# Editing a minibinder against a Streptomyces DUF4240 domain-containing protein

Target sequence: MTFDQSEAEIQAHIDGPVQAAWEWLLAVVDNQDFEAAWDLTAPELRRTRAHAWLSANPAEEQNVEQLVQGIAPEPLRSRFAAAELSAYAESFGHLDTSQMGSASRPRVVGPDAELVVLAQLGQEPKVFTEPTLVHGLTFLMHLVRGRWMVADPDYRD

Starting binder sequence: MSDDEREERREKRERRRELLREYLRQLFDLIREFKEGKMTKEEFIEAALEIMREAQKNGVKIVVIIEPIDDDDKDDPNKLDVIINAKVR

Co-folded model of the target and the binder:
């Protein structure tokens, strides 16, 4: 009984919002893996990014749904991916992901919405024994059909 | 990105997730012993740090947070909540 509960808790961590936020950040910062990042990108953020790109590329307006779904034909798909990766490199490329971690419980902000803070914690392992205000990059994470996805990788307010 | 690069990254990610699972098992076993009263809070912290150091050598960064469930009982293991946040490079 207890180790059945332990395996479920382990799986919940592996499939949890902290791991999802981390995998998204690794994809855009370390791996330049747009497909991995897009797979972890919530539908509403996908639309926001696609529409922002189309405002500079209006001839492609009829292709918005293909961009959102990640099935746009080449060369459109590669052009969009390159633009998005470049934008994320500008925003997050300075981060040393090897020193980052989360030192707080994800904060529930809605029935399917949690905030995850990833901060520069240094190389040394740490156990936090008091509530600690740690400033960092805040992710708004949404639970979408059983998967945690990035709704906003730089959440403010 | 090519199909070969995508497959290689998927396989690497799966291997890293198995490492994460292994260290989480060690930590949940340790948490159980702590909750059963088999060690002090200080002993738990030292044992957890040892697991965390070994995990870091293998590319798994773990942060452990200990918070009181209520404001009053900071040393009673059954009045403490232990949070694990972990990631794999």

The structures and binding changes reported for each variant are computed predictions, not measurements.

## M1Y and M52W

The first design enlarges two binder methionines. M1, at the N-terminus, grazes target E35, while M52 in helix 2 rests against target loop residues P125, K126 and V127. With these edits, predicted binding suffers, and the starting design is kept.

Y1 contacts target E35 and hydrogen-bonds to the backbone of target F34. W52 touches target E124 and P125 but leaves K126 and V127. Elsewhere, a salt bridge appears and some packing is lost. A rigid indole may follow the loop less well than flexible methionine, although either edit could be responsible.

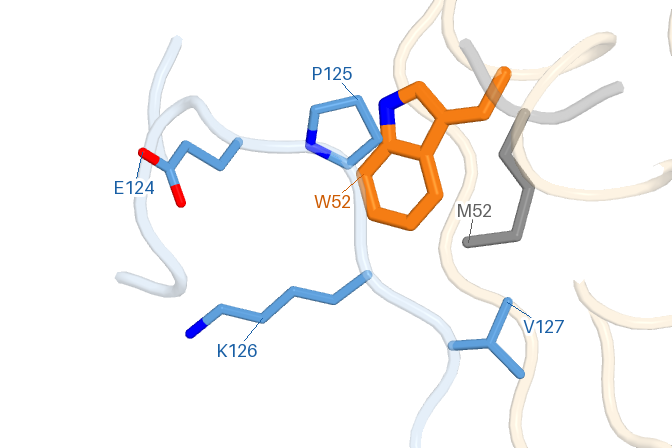
M52W beside target E124, P125, K126 and V127, with the old side chain in gray, the new one in orange and target residues in blue. In every panel, a dashed line is a polar contact in that particular model; the text counts only contacts that most of the models share.

## M1P and F28Y

Binder M1, near target E35, becomes proline. F28 in helix 1, which lies against target helix residues E9, I10 and H13, becomes tyrosine. The model estimates that binding is essentially unchanged, so neither edit is kept.

P1 makes no lasting contact. Y28 retains the packing with target E9 and I10 and hydrogen-bonds to H13, suggesting that either aromatic ring fits here.

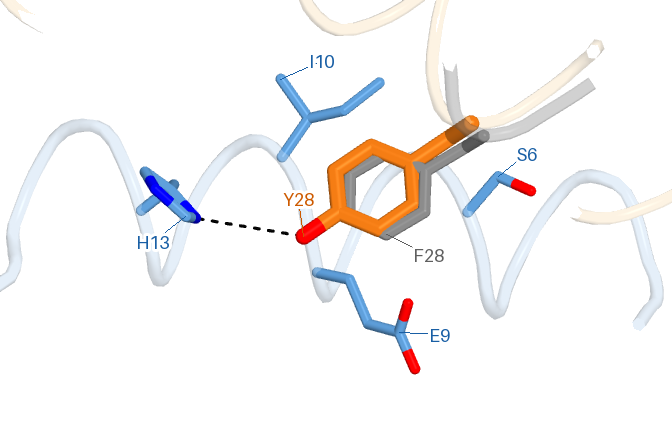
F28Y with target S6, E9, I10 and H13.

## L20M and N85Y

Binder L20 in helix 1, which touches target I14 and Q19, becomes methionine, and N85 in strand 2 becomes tyrosine. The asparagine contacts target V18 and hydrogen-bonds to the S102 side chain and the backbone of S102 and S104. With both edits included, the binder is expected to fall far short of the best design so far, and both are dropped.

The model can no longer place the binder reliably. Losing the asparagine's hydrogen bonds is a plausible cause, but this design cannot separate the two edits.

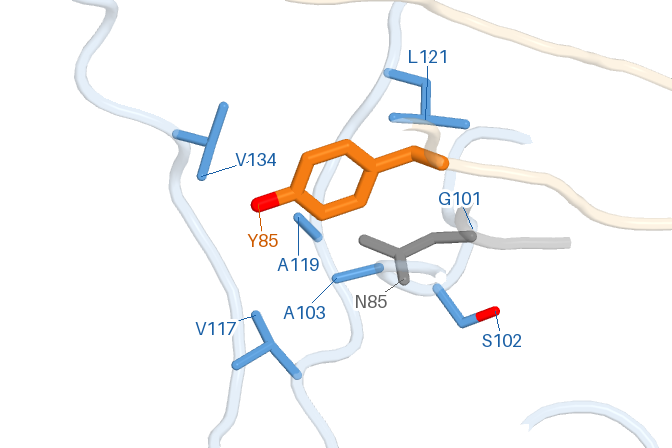
N85Y with target residues including G101, S102 and A103.

## L24I

Binder L24 in helix 1 sits against target I10 and becomes isoleucine. Predicted binding is unaffected, and leucine stays. I24 meets the same target residue, so this hydrophobic contact seems indifferent to where the side chain branches.

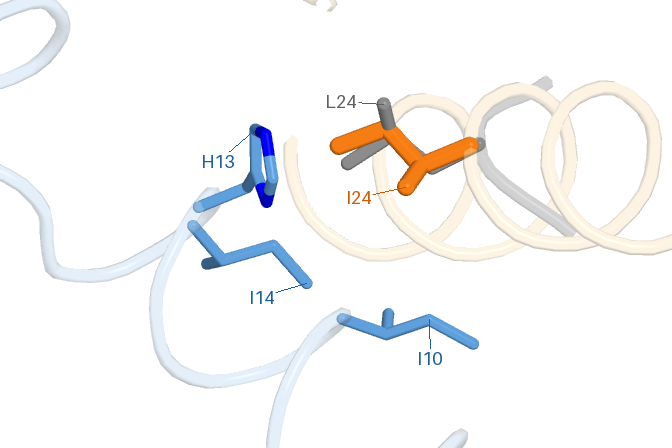
L24I with target I10, H13 and I14.

## R6A

Binder R6, a helix 1 residue with no consistent target contact, is cut back to alanine. The model estimates no real change in binding, and the edit is set aside. A6 also stays clear of the target, so there is probably little to lose here in the starting design.

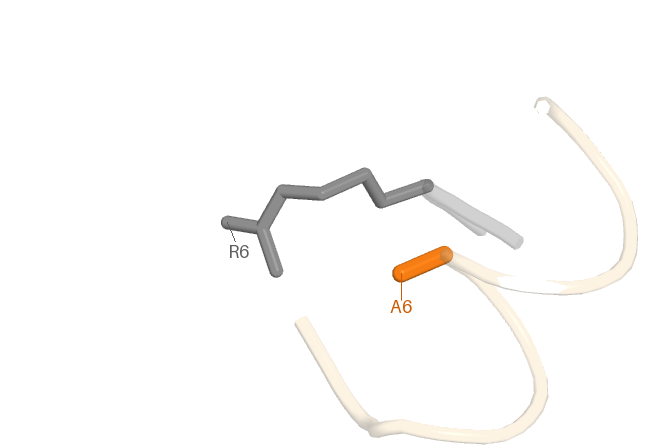
R6A, with the old binder laid onto the new pose and no target residue near enough to draw.

## N85Y

Tyrosine now replaces binder N85 alone, removing the amide that bonds to target S102 and S104. With this edit, the binder is predicted to underperform the best design so far by a wide margin, and asparagine is retained.

Again, no dependable pose emerges, so N85Y is enough to cause the loss without L20M. A compact amide can both donate and accept hydrogen bonds close to the target backbone. A bulky ring probably cannot reproduce that geometry and may crowd the loop.

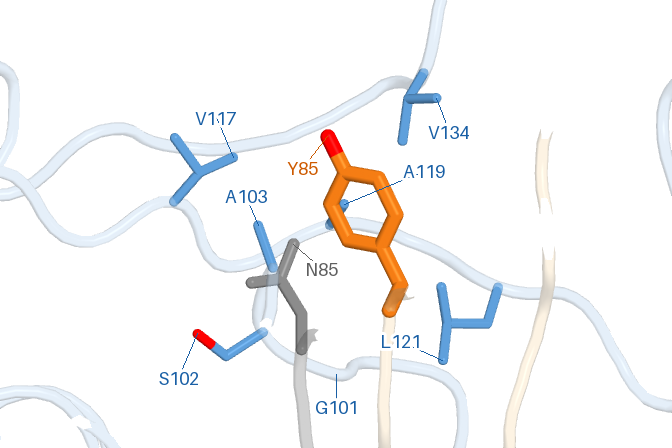
N85Y with target G101, S102, A103, V117, A119, L121 and V134.

## R25K and K74R

Binder R25 in helix 1, which forms a salt bridge with target E7 and touches I10, becomes lysine. Binder K74, a loop residue without a steady partner, becomes arginine. Modelled binding holds level, and neither edit is carried forward.

K25 keeps the contact with target I10 but loses the salt bridge, while R74 remains unengaged. That bridge appears to contribute little.

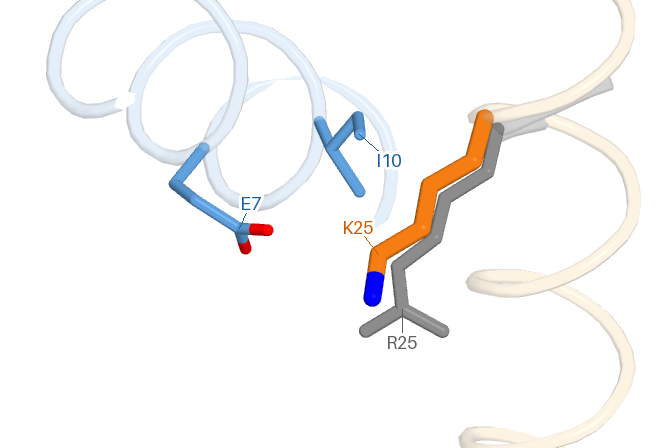
R25K with target E7 and I10.

## R17K and F28Y

Binder R17 in helix 1, which touches target I14 and pairs with D15, becomes lysine. Binder F28, against target E9, I10 and H13, again becomes tyrosine. The model estimates about the same binding, so the starting design stands.

K17 trades the arginine's contacts for a salt bridge with target E23. Y28 lies against target M1, E9 and I10, and binder L20 loses target I14. Exchanging one acidic partner for another may be a roughly even trade.

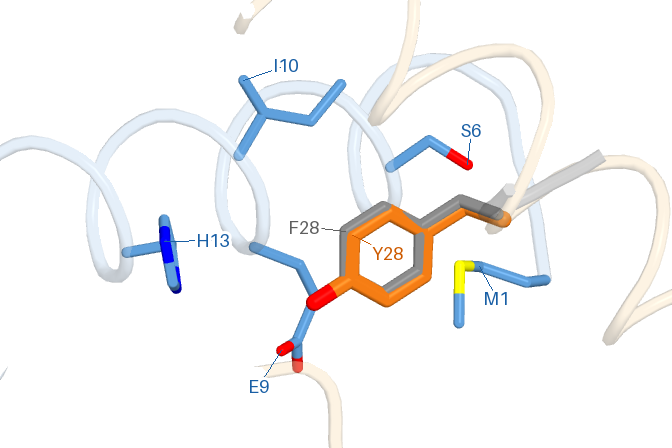
F28Y with target M1, S6, E9, I10 and H13.

## R9L and R89Y

Binder R9 in helix 1, salt-bridged to target D33, becomes leucine. The binder's terminal R89, which pairs with target D30, hydrogen-bonds to T97 and touches S98, becomes tyrosine. With these edits, the binder is expected to track the best design so far closely, and neither is adopted.

Both salt bridges disappear. L9 instead meets target N31, and Y89 rests on target S98 and bonds to its backbone. The new contacts may offset the losses, or these charge pairs may matter little.

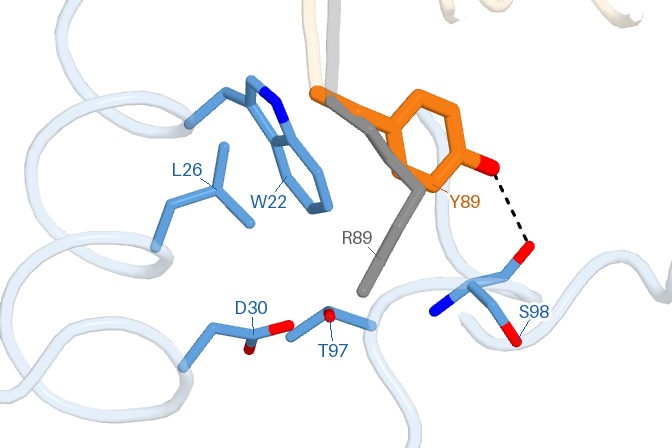
R89Y with target W22, L26, D30, T97 and S98.

## V64L

Binder V64 in strand 1, which contacts target V127 and pairs backbone to backbone with F128, becomes leucine. Predicted binding barely moves, and valine stays.

L64 preserves both contacts and adds a backbone hydrogen bond with target K126, while binder L49 loses K126 and binder R89 loses its salt bridge. Because the pairing runs through the main chain, it probably tolerates similar aliphatic side chains.

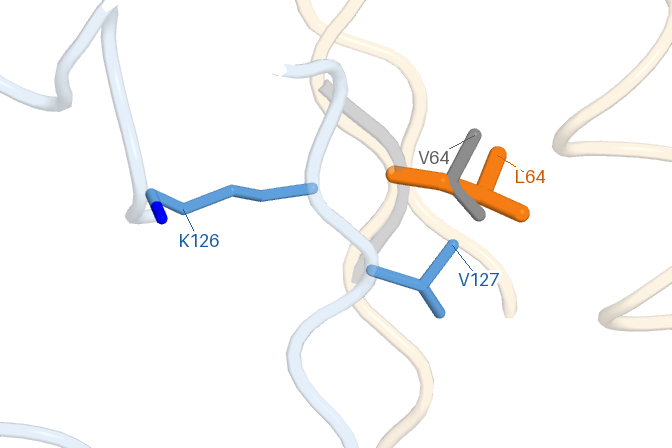
V64L with target K126 and V127.

## K87L

Binder K87 in strand 2, which lies against target W22 and hydrogen-bonds to the backbone of M100, becomes leucine. The model estimates that this edit boosts binding, making this the best design so far.

L87 gives up the hydrogen bond and nestles against target V18, W22 and G101. Binder R89 also comes to rest on that tryptophan. The patch is largely nonpolar, and leucine probably covers it without the cost of drawing a charged group out of water.

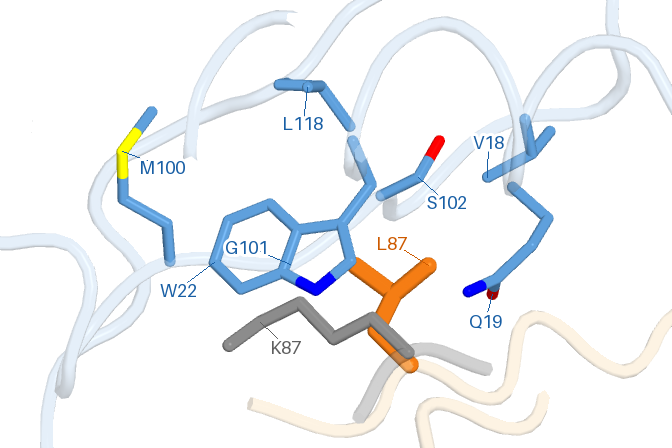
K87L with target residues including V18, W22, M100 and G101.

## M1P and R17K

In the K87L design, binder M1 contacts target E35, while binder R17 touches target I14 and pairs with D15. They become proline and lysine, respectively. With both included, the binder is predicted to outbind the best design so far, and both are carried forward alongside K87L.

P1 lies against target Q32 and D33. K17 runs along target I14 and Q19 and forms a salt bridge with E23. Binder R6 gains contact with target D33, and binder R9 with target N31, although binder L87 loses target V18.

The start of helix 1 may now sit more snugly against the target. Neither edit can take sole credit, and each brings no gain in the earlier pairings with F28Y, so the benefit may depend on their combination or on the surrounding sequence.

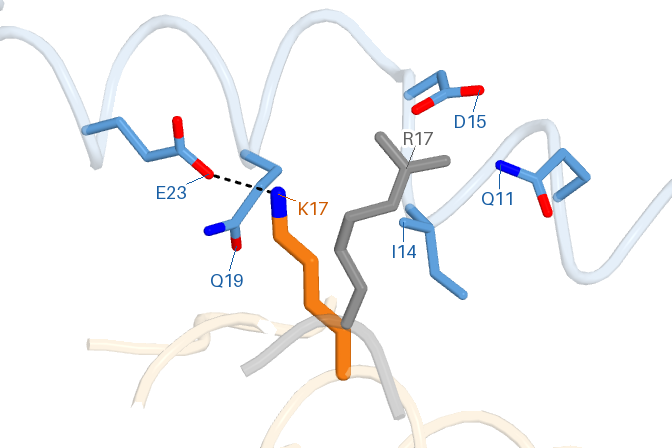
R17K with target Q11, I14, D15, Q19 and E23.

## K61R and I65A

Two residues of binder strand 1 change. K61, which touches target M100 and hydrogen-bonds to the backbone of M100 and G122, becomes arginine. I65, against target A103 and F128, becomes alanine. Computed binding is unaffected, and neither edit is kept.

R61 holds only the bond to target G122, and A65 merely brushes the isoleucine's partners. New contacts from binder V82 to target R105 and from binder N85 to target V18 may compensate.

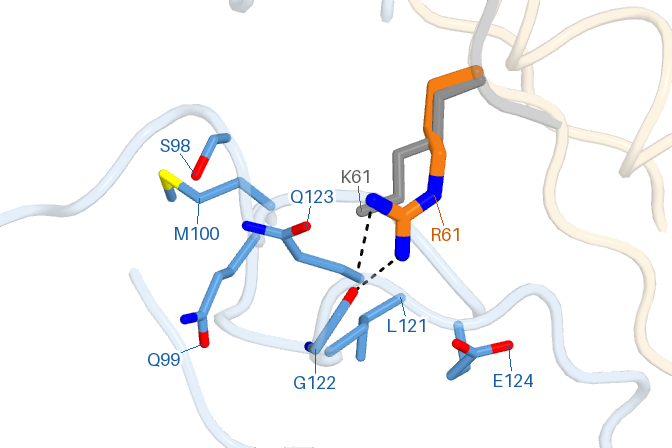
K61R with target residues including M100, L121 and G122.

## K61R and V64I

Binder K61, which spans target M100 and G122, again becomes arginine, and binder V64, beside target V127 and F128, becomes isoleucine. The model estimates no clear change in binding, so both edits are dropped.

R61 again loses target M100. I64 reproduces valine's packing and backbone pairing, consistent with room for a slightly larger aliphatic group.

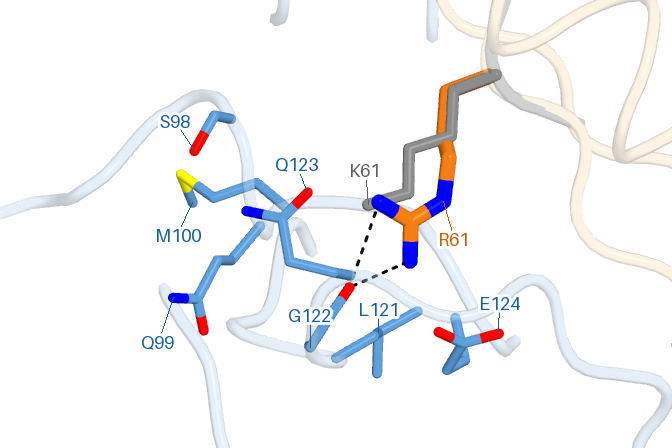
K61R near target S98 to M100 and L121 to E124.

## K17Y

Binder K17, which lies along target I14 and Q19 and pairs with E23, becomes tyrosine. With this edit, the binder is expected to underperform the best design so far, and lysine stays.

Y17 touches the same target residues and hydrogen-bonds to Q19 and E23, but the salt bridge is gone. Binder P1 also loses target Q32, binder R6 loses target D33, and binder R9 loses its hydrogen bond to target N31. This acidic stretch probably prefers a positive charge, and the ring may also shift the start of helix 1.

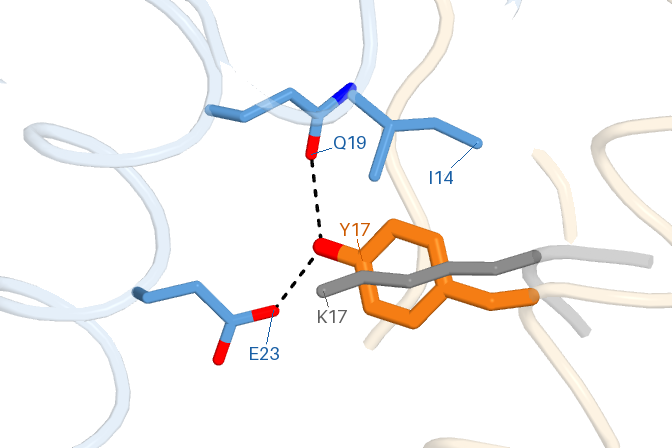
K17Y with target I14, Q19 and E23.

## D29E and V64I

Binder D29 in helix 1, which has no persistent target contact, becomes glutamate. Binder V64, alongside target V127 and F128, becomes isoleucine. Predicted binding stays level, and neither edit is retained.

E29 finds no partner, and I64 keeps valine's contacts. Both edits preserve side-chain chemistry, which likely explains the result.

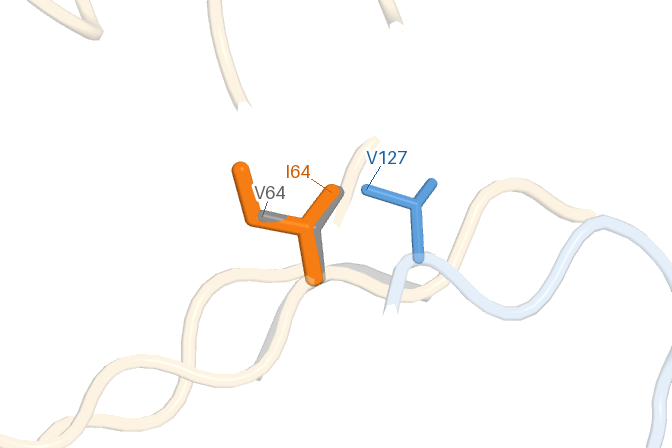
V64I with target V127.

## K61R and D75E

Arginine replaces binder K61, the link to target M100 and G122, and glutamate replaces binder D75, a loop residue off the interface. The model estimates that binding does not change, and the best design so far stands.

R61 bonds only to target G122, and E75 stays unengaged, so the loop edit probably has little influence.

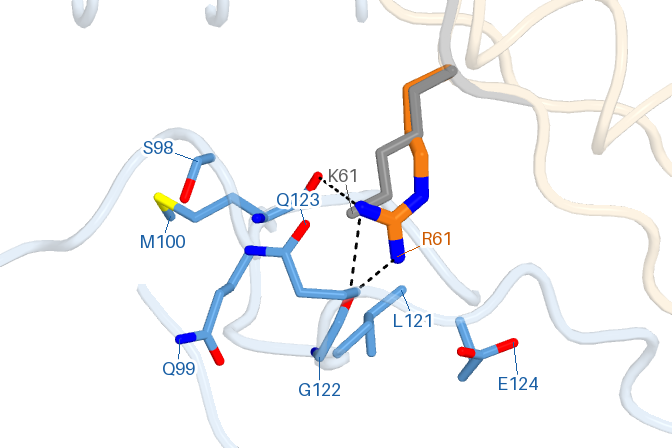
K61R with target residues including Q99, M100, G122 and Q123.

## K61R

Binder K61, bonded to the backbone of target M100 and G122, becomes arginine with no accompanying edit. The binder is predicted to track the best design so far closely, and lysine is kept.

R61 again retains target G122 and releases M100. In isolation, this suggests that the M100 contacts are dispensable when arginine occupies the position.

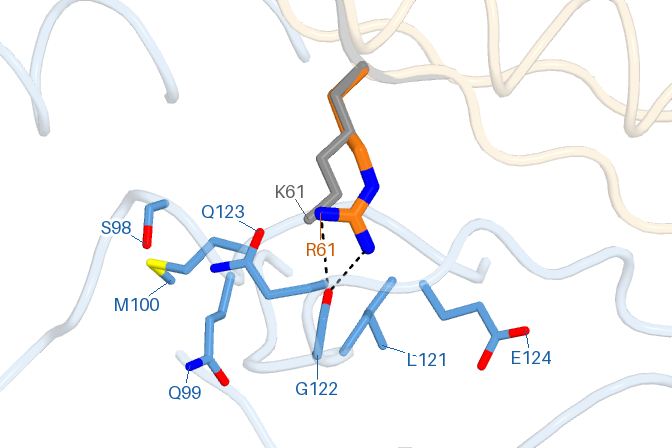
K61R with target S98, Q99, M100, L121, G122, Q123 and E124.

## M1P, R17K and K87L together

The best design overall carries M1P, R17K and K87L. It is predicted to bind far better than the starting design, and its interface is modelled with confidence.

Final binder sequence: PSDDEREERREKRERRKELLREYLRQLFDLIREFKEGKMTKEEFIEAALEIMREAQKNGVKIVVIIEPIDDDDKDDPNKLDVIINALVR

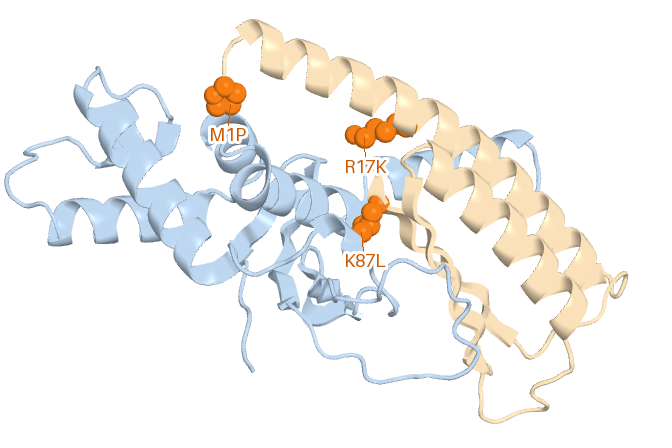
The whole final complex, with the target in pale blue, the binder in pale orange and the side chains changed by M1P, R17K and K87L as orange spheres.

## What the target wants from a binder

On binder strand 2, the predictions favor asparagine at 85, bonded to target S102 and S104, and a nonpolar leucine at 87, against target W22. On helix 1, they favor a flexible, positively charged side chain at 17, with lysine reaching target E23, accompanied by an N-terminal proline near target Q32 and D33.

Binder positions 24 and 28 cover target I10, accepting leucine or isoleucine and phenylalanine or tyrosine, respectively. Binder V64 and I66 pair with the backbone of target F128, while binder L49 and M52 cover target P125 to V127. Valine, leucine or isoleucine serves at binder position 64, and lysine or arginine at 61.

The predictions argue most strongly against tyrosine at binder position 85, and also against tyrosine at 17 and the combination of M1Y and M52W. Conservative edits away from the interface bring no predicted gain.